# Changes to a minibinder against flavodoxin

Target, flavodoxin from Bacteroidota: MKTGLFYGTGTEKTTFVANKIRKAFGEDQIDIIPVESAWKRDFEAYDHIIAGTSTWFDGELPTYWDEIIPELVTLDLKNKKVAIFGLGDQTNYPDNFADGVGILADAFTSCGATLVGETSSDDYFFNASKALKNGKLLGLVLDLENQPDQTDKRIERWVKQLKEAFG

Starting binder: RYIDDDDYETQEAYIEIVKEHPNDEDEAYAEMLEFYRENGLDPERLSRRDFEKIYRRVRRRYGLER

The predicted pose of the binder on its target:
Amino acid sequence: MKTGLFYGTGTEKTTFVANKIRKAFGEDQIDIIPVESAWKRDFEAYDHIIAGTSTWFDGELPTYWDEIIPELVTLDLKNKKVAIFGLGDQTNYPDNFADGVGILADAFTSCGATLVGETSSDDYFFNASKALKNGKLLGLVLDLENQPDQTDKRIERWVKQLKEAFG
Amino acid sequence: RYIDDDDYETQEAYIEIVKEHPNDEDEAYAEMLEFYRENGLDPERLSRRDFEKIYRRVRRRYGLER
């Protein structure tokens, strides 16, 4: 089973989080790919996909993710498992909290991938999020601005959850 | 605390700078690079090509296209 971590943009904070997840997962067990360097066919090379994104403006994907998604949704990702992580700022974007997580989750599942790695919404304070479905977040949300002390433990717990889900 | 490309402050700067220069992409880019320098961001990480994409998105979002 081959695991690939795709993240974007390659900003300092998103790269920092992606590298923490890679380290927690096992650096020899995971390929890490900035979405800036990815082709849509790169997603087909992996049995397990971790996809990470920031959220821009009022609930949009950042550059490069917004370009690759229309191509990605043309793929057949049946039999693949996908886990999503993203950055959010619950104080400044309470109406669009980590919406990028929801957008990616919808895109991957629309082409057949099985979503894993949903998390609790209980420790966040926001009004609305595209990442929220049936009382759960569709992936891991990290808030480096408002809850920096939670980052490491959230990643550690999530990676443990993913290793069980990936099998 | 440092400011990143994805932070509220940077996203607001994009919006404000594009609104100030809706028909002058060169000036908007120069001002955004100055924002990067003033806030500890690396201006080499914001290429003109990437800025052009953001400029067009913000212009469209706020109805500034002509």
């Amino acid at each position: 089973m081959k695991t690939g971590l795709f993240y974007g943009t390659g900003t300092e904070k998103t790269t920092f989080v992606a590298n923490k997840i890679r380290k927690a997962f096992g650096e020899d067990q995971i390929d890490i790919i900035p979405v800036e360097s990815a082709w849509k066919r790169d997603f087909e090379a992996y049995d397990h996909i971790i996809a990470g994104t920031s959220t821009w403006f009022d609930g949009e994907l950042p550059t490069y993710w917004d370009e690759i998604i229309p191509e990605l949704v043309t793929l057949d990702l049946k039999n693949k498992k996908v886990a999503i992580f993203g950055l959010g700022d619950q104080t400044n974007y309470p109406d669009n909290f980590a919406d990028g997580v929801g957008i990616l989750a919808d895109a991957f599942t629309s082409c057949g991938a099985t979503l894993v790695g949903e998390t609790s919404s209980d420790d966040y304070f926001f009004n609305a999020s595209k990442a929220l479905k049936n009382g759960k977040l569709l992936g891991l949300v990290l808030d480096l601005e408002n809850q920096p002390d939670q980052t490491d433990k959230r990643i550690e717990r999530w990676v443990k959850q993913l290793k069980e889900a990936f099998g | 605390r440092y400011i990143d490309d994805d932070d509220y402050e940077t996203q607001e700067a994009y919006i404000e700078i594009v609104k100030e220069h809706p028909n002058d992409e060169d000036e908007a880019y120069a001002e955004m690079l100055e924002f990067y320098r003033e806030n500890g961001l690396d201006p080499e990480r914001l290429s003109r090509r990437d800025f052009e994409k953001i400029y067009r998105r913000v212009r469209r979002r706020y109805g500034l296209e002509r």

None of these binders has been made or tested; all structures and binding effects are computed predictions.

## 1. I15E and R57N

Modeling suggests that, with I15E and R57N, the binder loses much of its affinity relative to the starting design, which serves as the first reference. In that design, binder I15 and R57 both rest against target F57. R57 also forms salt bridges with target E60 and D66 and a hydrogen bond to the L61 backbone. The candidate cannot be placed reliably on the target. Putting a carboxylate beside an aromatic ring and removing a positive charge from an acidic patch could each be responsible, and both changes are dropped.

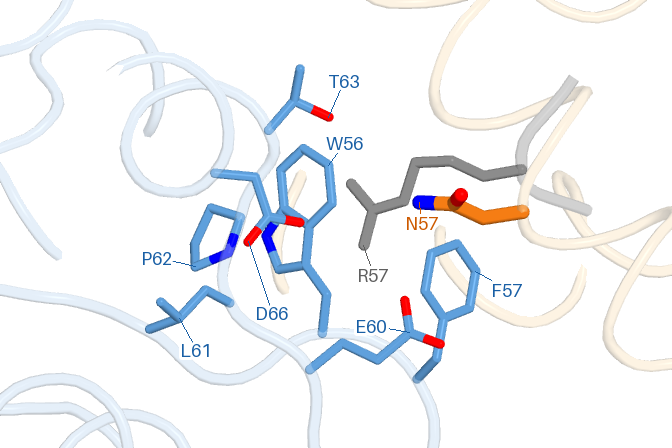
Binder R57N near target F57, E60, L61 and D66, with the old side chain in gray, the new one in orange and target residues in blue. Only one of the repeated predictions is pictured each time, with dashes for its possible hydrogen bonds; the text goes by what most predictions agree on, which may be fewer bonds.

## 2. D4E and D6F

Mutant: D4E with D6F; predicted classification: affinity-reducing. In the reference, binder D4 touches target K13 and hydrogen-bonds to its backbone, while binder D6 hydrogen-bonds to target T11, T14, S54 and W56. No dependable binding mode emerges for the candidate. Phenylalanine cannot take over those side-chain bonds, which makes D6F a plausible cause, though D4E may contribute. The reference stands.

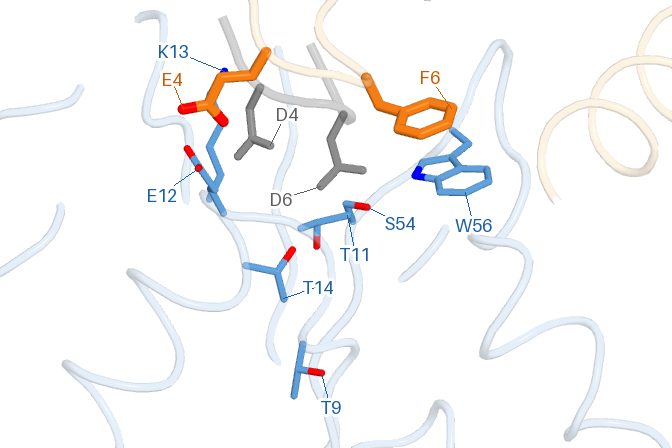
Binder D6F and D4E with target T11, K13, T14, S54 and W56.

## 3. Q11E

Introducing Q11E into the binder sharply decreases its predicted affinity. Q11, in the binder's first helix, lies against target W56 and F57 and hydrogen-bonds to the F57 backbone. The candidate's placement is uncertain, but chemistry suggests a reason: glutamate keeps the shape of glutamine while losing its hydrogen-bond donor, and it brings negative charge toward an acidic target loop. Q11 stays.

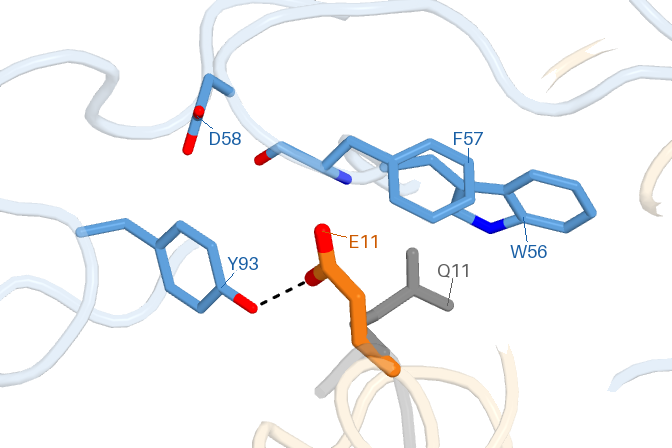
Binder Q11E with target W56, F57, D58 and Y93.

## 4. D6N and D7V

The D6N/D7V candidate, set against the reference, is predicted to be a far weaker binder. It has no trustworthy modeled position on the target. Asparagine resembles binder D6 in size, but a neutral amide may suit the hydrogen-bond donors around target T11, T14 and S54 less well. Valine removes the salt bridge from binder D7 to target K13, along with a possible repulsion from target E145. The effects cannot be separated, and neither change is kept.

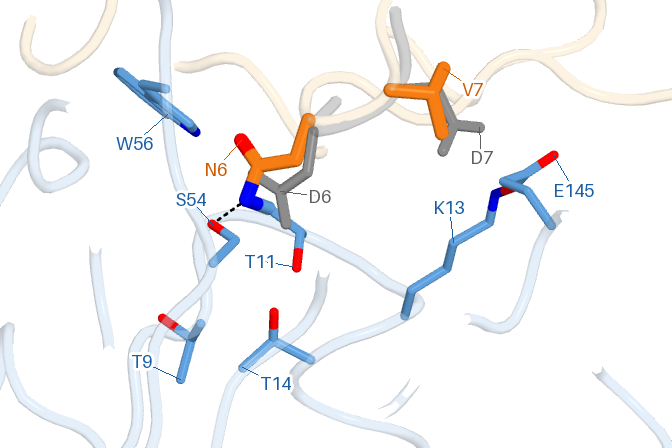
Binder D6N and D7V with target T11, K13, T14, S54, W56 and E145.

## 5. R1M and K53T

Modeling suggests a large loss of affinity upon R1M and K53T. Binder R1 has no stable target contact in this reference, whereas K53, in the binder's third helix, lies against target E67 and forms a salt bridge with it. Losing that charge pair is the more obvious explanation, but the candidate's geometry is unresolved and R1M cannot be ruled out. Both changes are discarded.

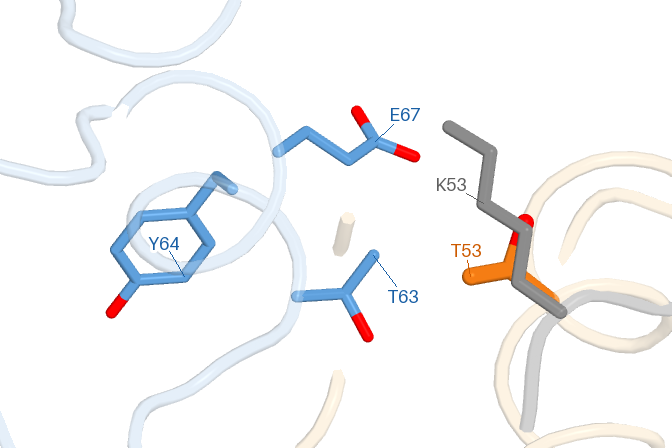
Binder K53T with target T63, Y64 and E67.

## 6. I54L

Mutant: I54L; predicted classification: affinity-reducing. I54, in the binder's third helix, sits against target W56. Leucine keeps that contact and also reaches target F57, so the contacts do not explain the loss. Isoleucine's branching may simply fit this surface better, and I54 is retained.

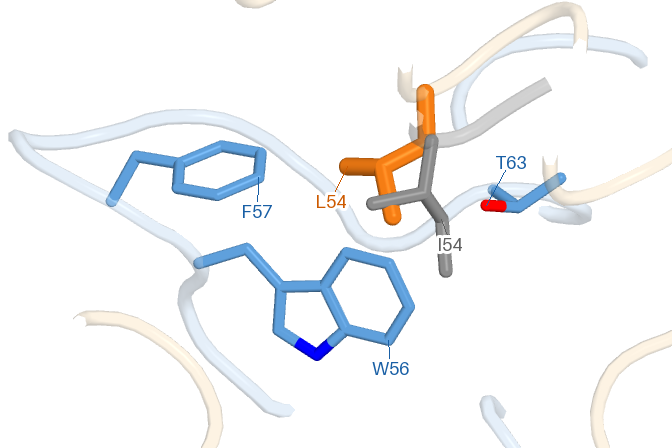
Binder I54L with target W56, F57 and T63.

## 7. R1K and R57A

Introducing R1K and R57A greatly decreases the binder's computed affinity, and the complex no longer settles into a reliable arrangement. R1K preserves the charge at the binder's tip. Alanine at binder position 57, however, has neither the reach to cover target F57 nor the charge to pair with E60 and D66. Together with candidate 1, this points to R57 as an anchor, although neither candidate changes it alone. The reference is unchanged.

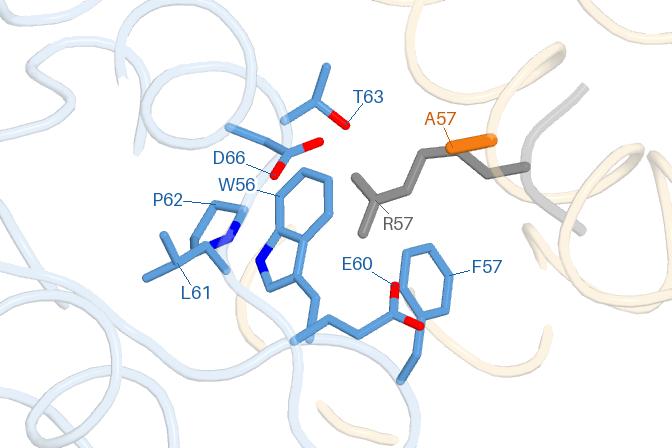
Binder R57A with target F57, E60, L61 and D66.

## 8. D7S and D50L

The D7S/D50L candidate is predicted to bind more strongly than the reference. Binder S7 hydrogen-bonds to target K13, replacing the aspartate's salt bridge and removing a negative charge near target E145. In the third helix, binder L50 trades a hydrogen bond to target Y64 for nonpolar contact with T63 and Y64. Elsewhere, binder D4 gains a salt bridge to target K13, and target T63 now touches binder K53 and hydrogen-bonds to binder R57.

Shedding negative charge near acidic target residues may help at both sites, but neither change can be credited alone. This candidate becomes the reference.

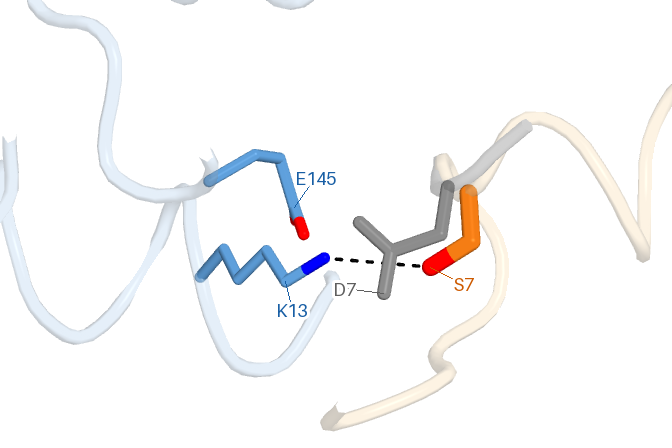
Binder D7S with target K13 and E145.

## 9. D6H and Y8F

Modeling suggests that the binder loses a great deal of affinity upon D6H and Y8F. Binder H6 still hydrogen-bonds to target S54 and W56, but no longer to T11 or T14. Binder F8 meets target N92 and Y93 as tyrosine does. Binder D4 and D5 now sit near the like charges of target E145 and E12, respectively, and the losses elsewhere include a bond from binder R45 to the target G10 backbone. A disturbed polar network around position 6 seems the likelier cause, though the missing tyrosine hydroxyl may matter too. Neither change is kept.

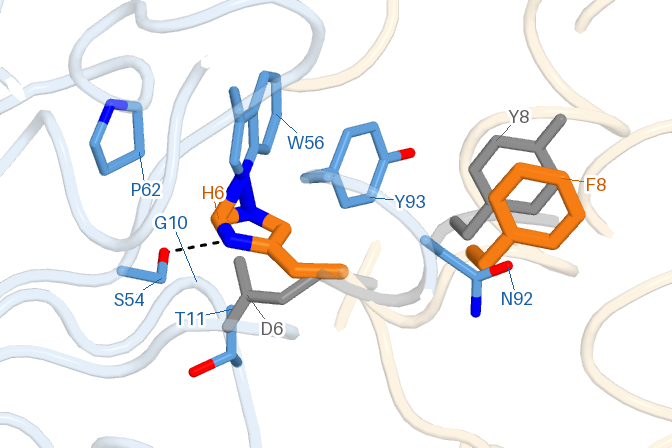
Binder D6H and Y8F with target T11, S54, W56, N92 and Y93.

## 10. D5E

Mutant: D5E; predicted classification: affinity-enhancing. This residue in the binder's N-terminal loop rests on target T11 both before and after the change. Nearby, binder D4 gains a hydrogen bond to the backbone of target E12, while binder K53 loses contact with target T63. The longer side chain may let the loop settle more favorably with the same charge, though its own contacts show no clear advantage. D5E joins D7S and D50L in the reference.

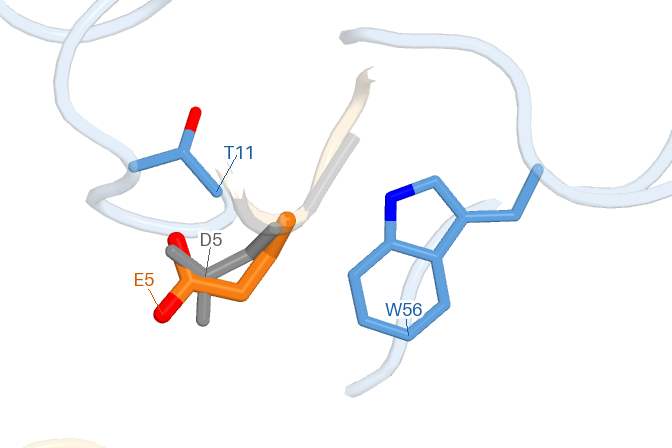
Binder D5E with target T11 and W56.

## 11. Q11L and R57W

Introducing Q11L and R57W strongly decreases predicted affinity. Binder L11 touches target F57 and Y93 but gives up the W56 contact and the hydrogen bond to the F57 backbone. Binder W57 lies along target F57, D58 and E60, without arginine's salt bridges to E60 and D66 or its hydrogen bonds to L61 and T63. New salt bridges from binder R49 to target E67 and from binder K53 to target D66 apparently do not compensate. Nonpolar contact seems a poor substitute for polar bonds along this target loop, and the reference stands.

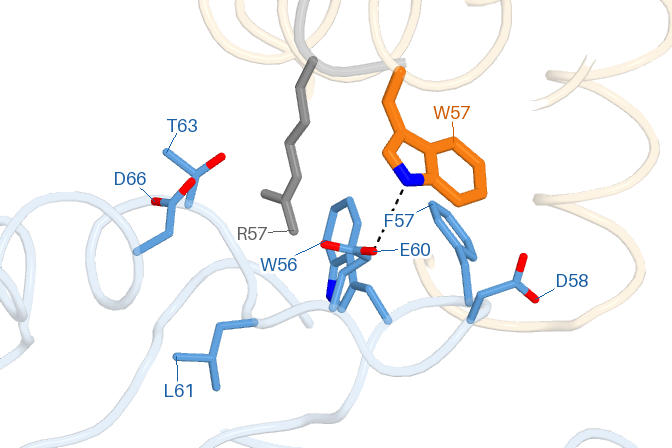
Binder R57W with target F57, D58, E60, L61, T63 and D66.

## 12. E5N and K53N

The E5N/K53N candidate, set against the reference, is a much weaker binder in the model. Binder N5 still rests on target T11. Binder N53 hydrogen-bonds to target T63 and D66 in place of lysine's salt bridge to E67, which now pairs with binder R49. At the N-terminal loop, binder Y2 loses its hold on target K13, and binder D6 loses its bond to target T14. Either a loosened loop or the missing lysine charge could account for the drop, and both changes are set aside.

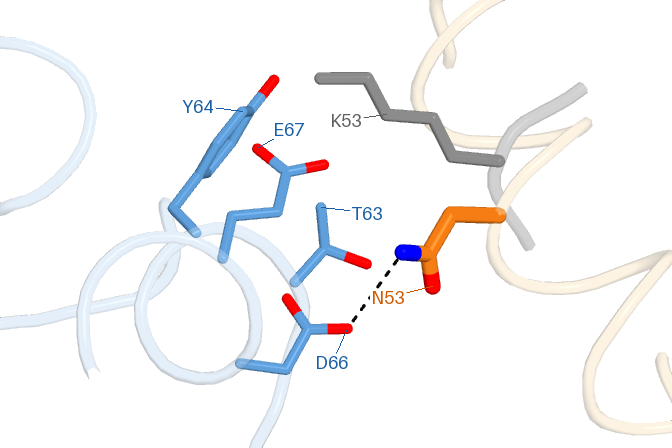
Binder K53N with target T63, Y64, D66 and E67.

## 13. K53T

Modeling suggests that K53T alone costs the binder affinity. The short, neutral threonine only grazes target T63 and E67, and the salt bridge is gone. Hydrogen bonds from binder D6 to target T14 and from binder R57 to target T63 also disappear. Because the change is isolated here, it supports the idea that this position needs a long, positive side chain to reach E67. K53 stays.

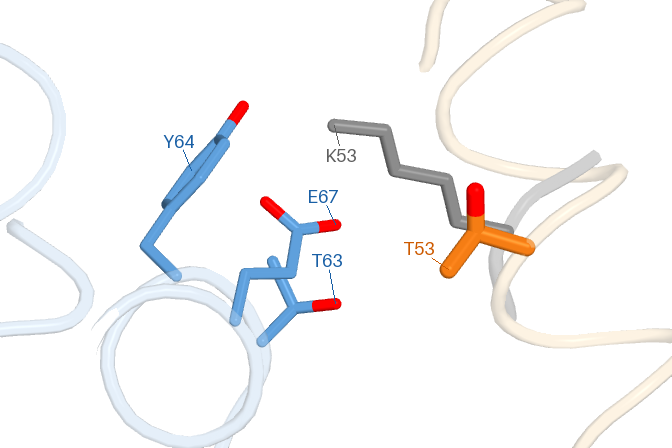
Binder K53T beside target T63, Y64 and E67.

## 14. Y2I and R61K

Mutant: Y2I with R61K; predicted classification: affinity-enhancing. In the N-terminal loop, binder I2 keeps tyrosine's contact with target E12 but loses the contact and backbone hydrogen bond with K13. In the third helix, binder K61 preserves the salt bridges to target D58 and E60 without lying as closely against them as arginine does. Lysine appears sufficient for the charge pairing, but these contacts leave the gain unexplained. Both changes enter the reference.

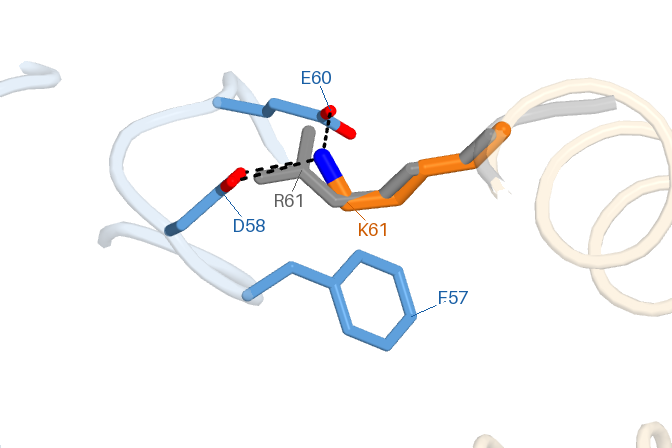
Binder R61K with target F57, D58 and E60.

## 15. Q11M and E12R

Introducing Q11M and E12R into the binder causes a large fall in predicted affinity. Binder M11 still lies against target W56 and F57 but lacks the hydrogen bond to the F57 backbone. Binder E12 only brushes target Y93, and its arginine replacement finds no stable partner. Binder I2 and D4 also lose their contacts with target E12. Although E12R may contribute, glutamate, leucine and methionine at position 11 all lack glutamine's side-chain donor, which suggests a common cause. The reference stands.

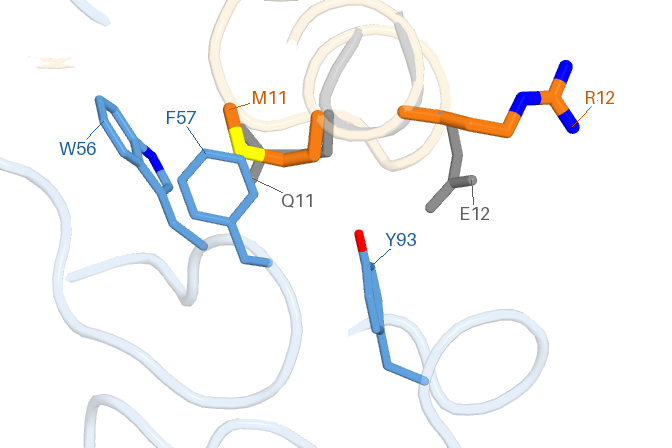
Binder Q11M and E12R with target W56, F57 and Y93.

## 16. R1H

The R1H candidate is predicted to bind about as well as the reference. In the current reference, binder R1 forms a salt bridge with target E145, and histidine makes a hydrogen bond there instead. A polar contact may be enough, or this terminal residue may contribute little. With no clear gain, R1 is retained.

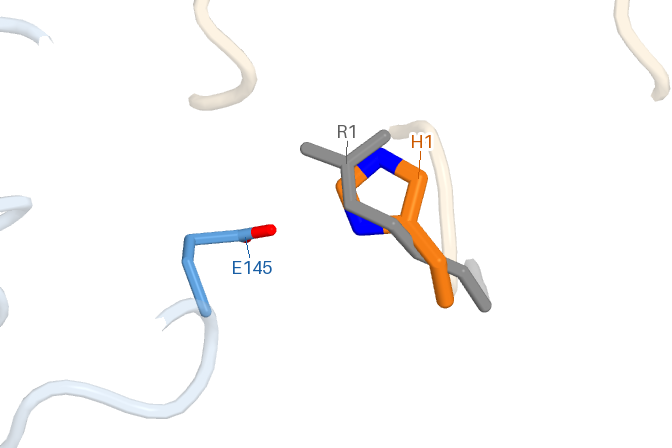
Binder R1H with target E145.

## 17. E5S and K61L

Modeling suggests that affinity drops steeply upon E5S and K61L. Where binder E5 rests on target T11, serine only skims T11 and W56, although binder D4 gains a hydrogen bond to T11. Binder L61 touches target F57 and E60 but cannot form the salt bridges to D58 and E60. Losing positive charge at this acidic loop is a plausible cause, and the shorter residue at position 5 may add to it. Neither change is kept.

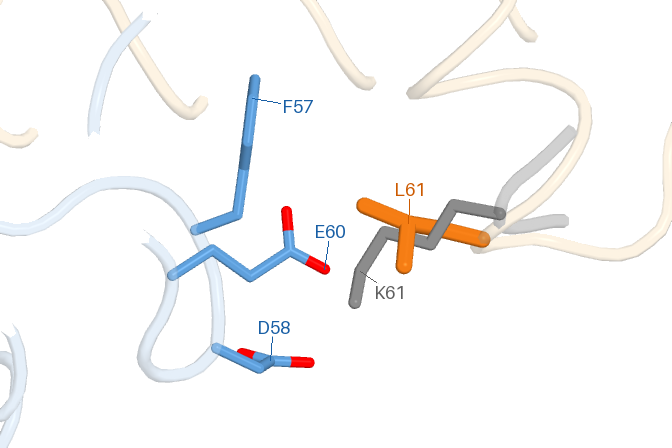
Binder K61L with target F57, D58 and E60.

## The final reference

The best design is candidate 14, which carries Y2I, D5E, D7S, D50L and R61K. It is predicted to bind far better than the starting design, and its interface is modeled with confidence.

Final binder: RIIDEDSYETQEAYIEIVKEHPNDEDEAYAEMLEFYRENGLDPERLSRRLFEKIYRRVRRKYGLER

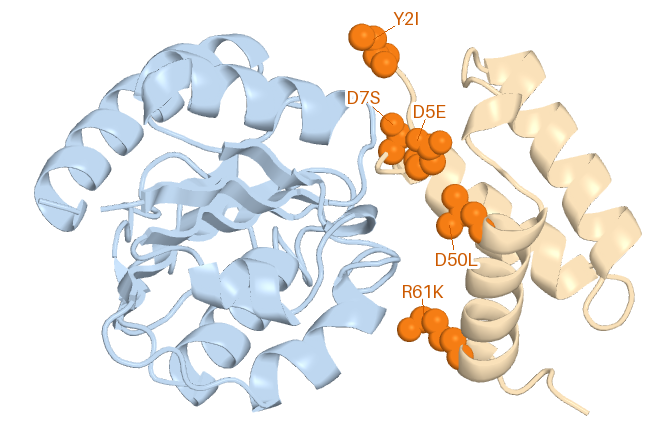
The whole final complex, with the target in pale blue, the binder in pale orange and side chains that differ from the start as orange spheres.

## What this target wants from a binder

Around target W56 and F57, the predictions favor a nonpolar surface with a well-placed hydrogen bond. Binder Y14, I15, I54 and V58 cover these rings, and Q11 adds an amide that bonds to the F57 backbone. Single changes support glutamine over glutamate at position 11 and isoleucine over leucine at 54. Nearby, binder Y8 sets an aromatic ring against target N92 and Y93.

Along the acidic stretch, the predictions favor long, positive side chains on the binder's third helix: K53 for target E67, R57 for target E60 and D66, and lysine or arginine at 61 for target D58 and E60. The best design also has a nonpolar L50 against target T63 and Y64, although its benefit is seen only together with D7S.

In the binder's N-terminal loop, the favored pattern is a compact carboxylate, D6, bonding to target T11, T14, S54 and W56. It is flanked by glutamate rather than aspartate at position 5 and a small, neutral serine at 7. Position 1 accepts either arginine or histidine.

The predictions argue against removing positive charge from binder positions 53, 57 or 61, replacing D6 or Q11, and putting acidic side chains against target F57, though much of this evidence comes from paired changes. Candidates that trade the salt bridges or backbone hydrogen bonds of positions 11, 57 or 61 for hydrophobic contact are consistently predicted to bind far more weakly.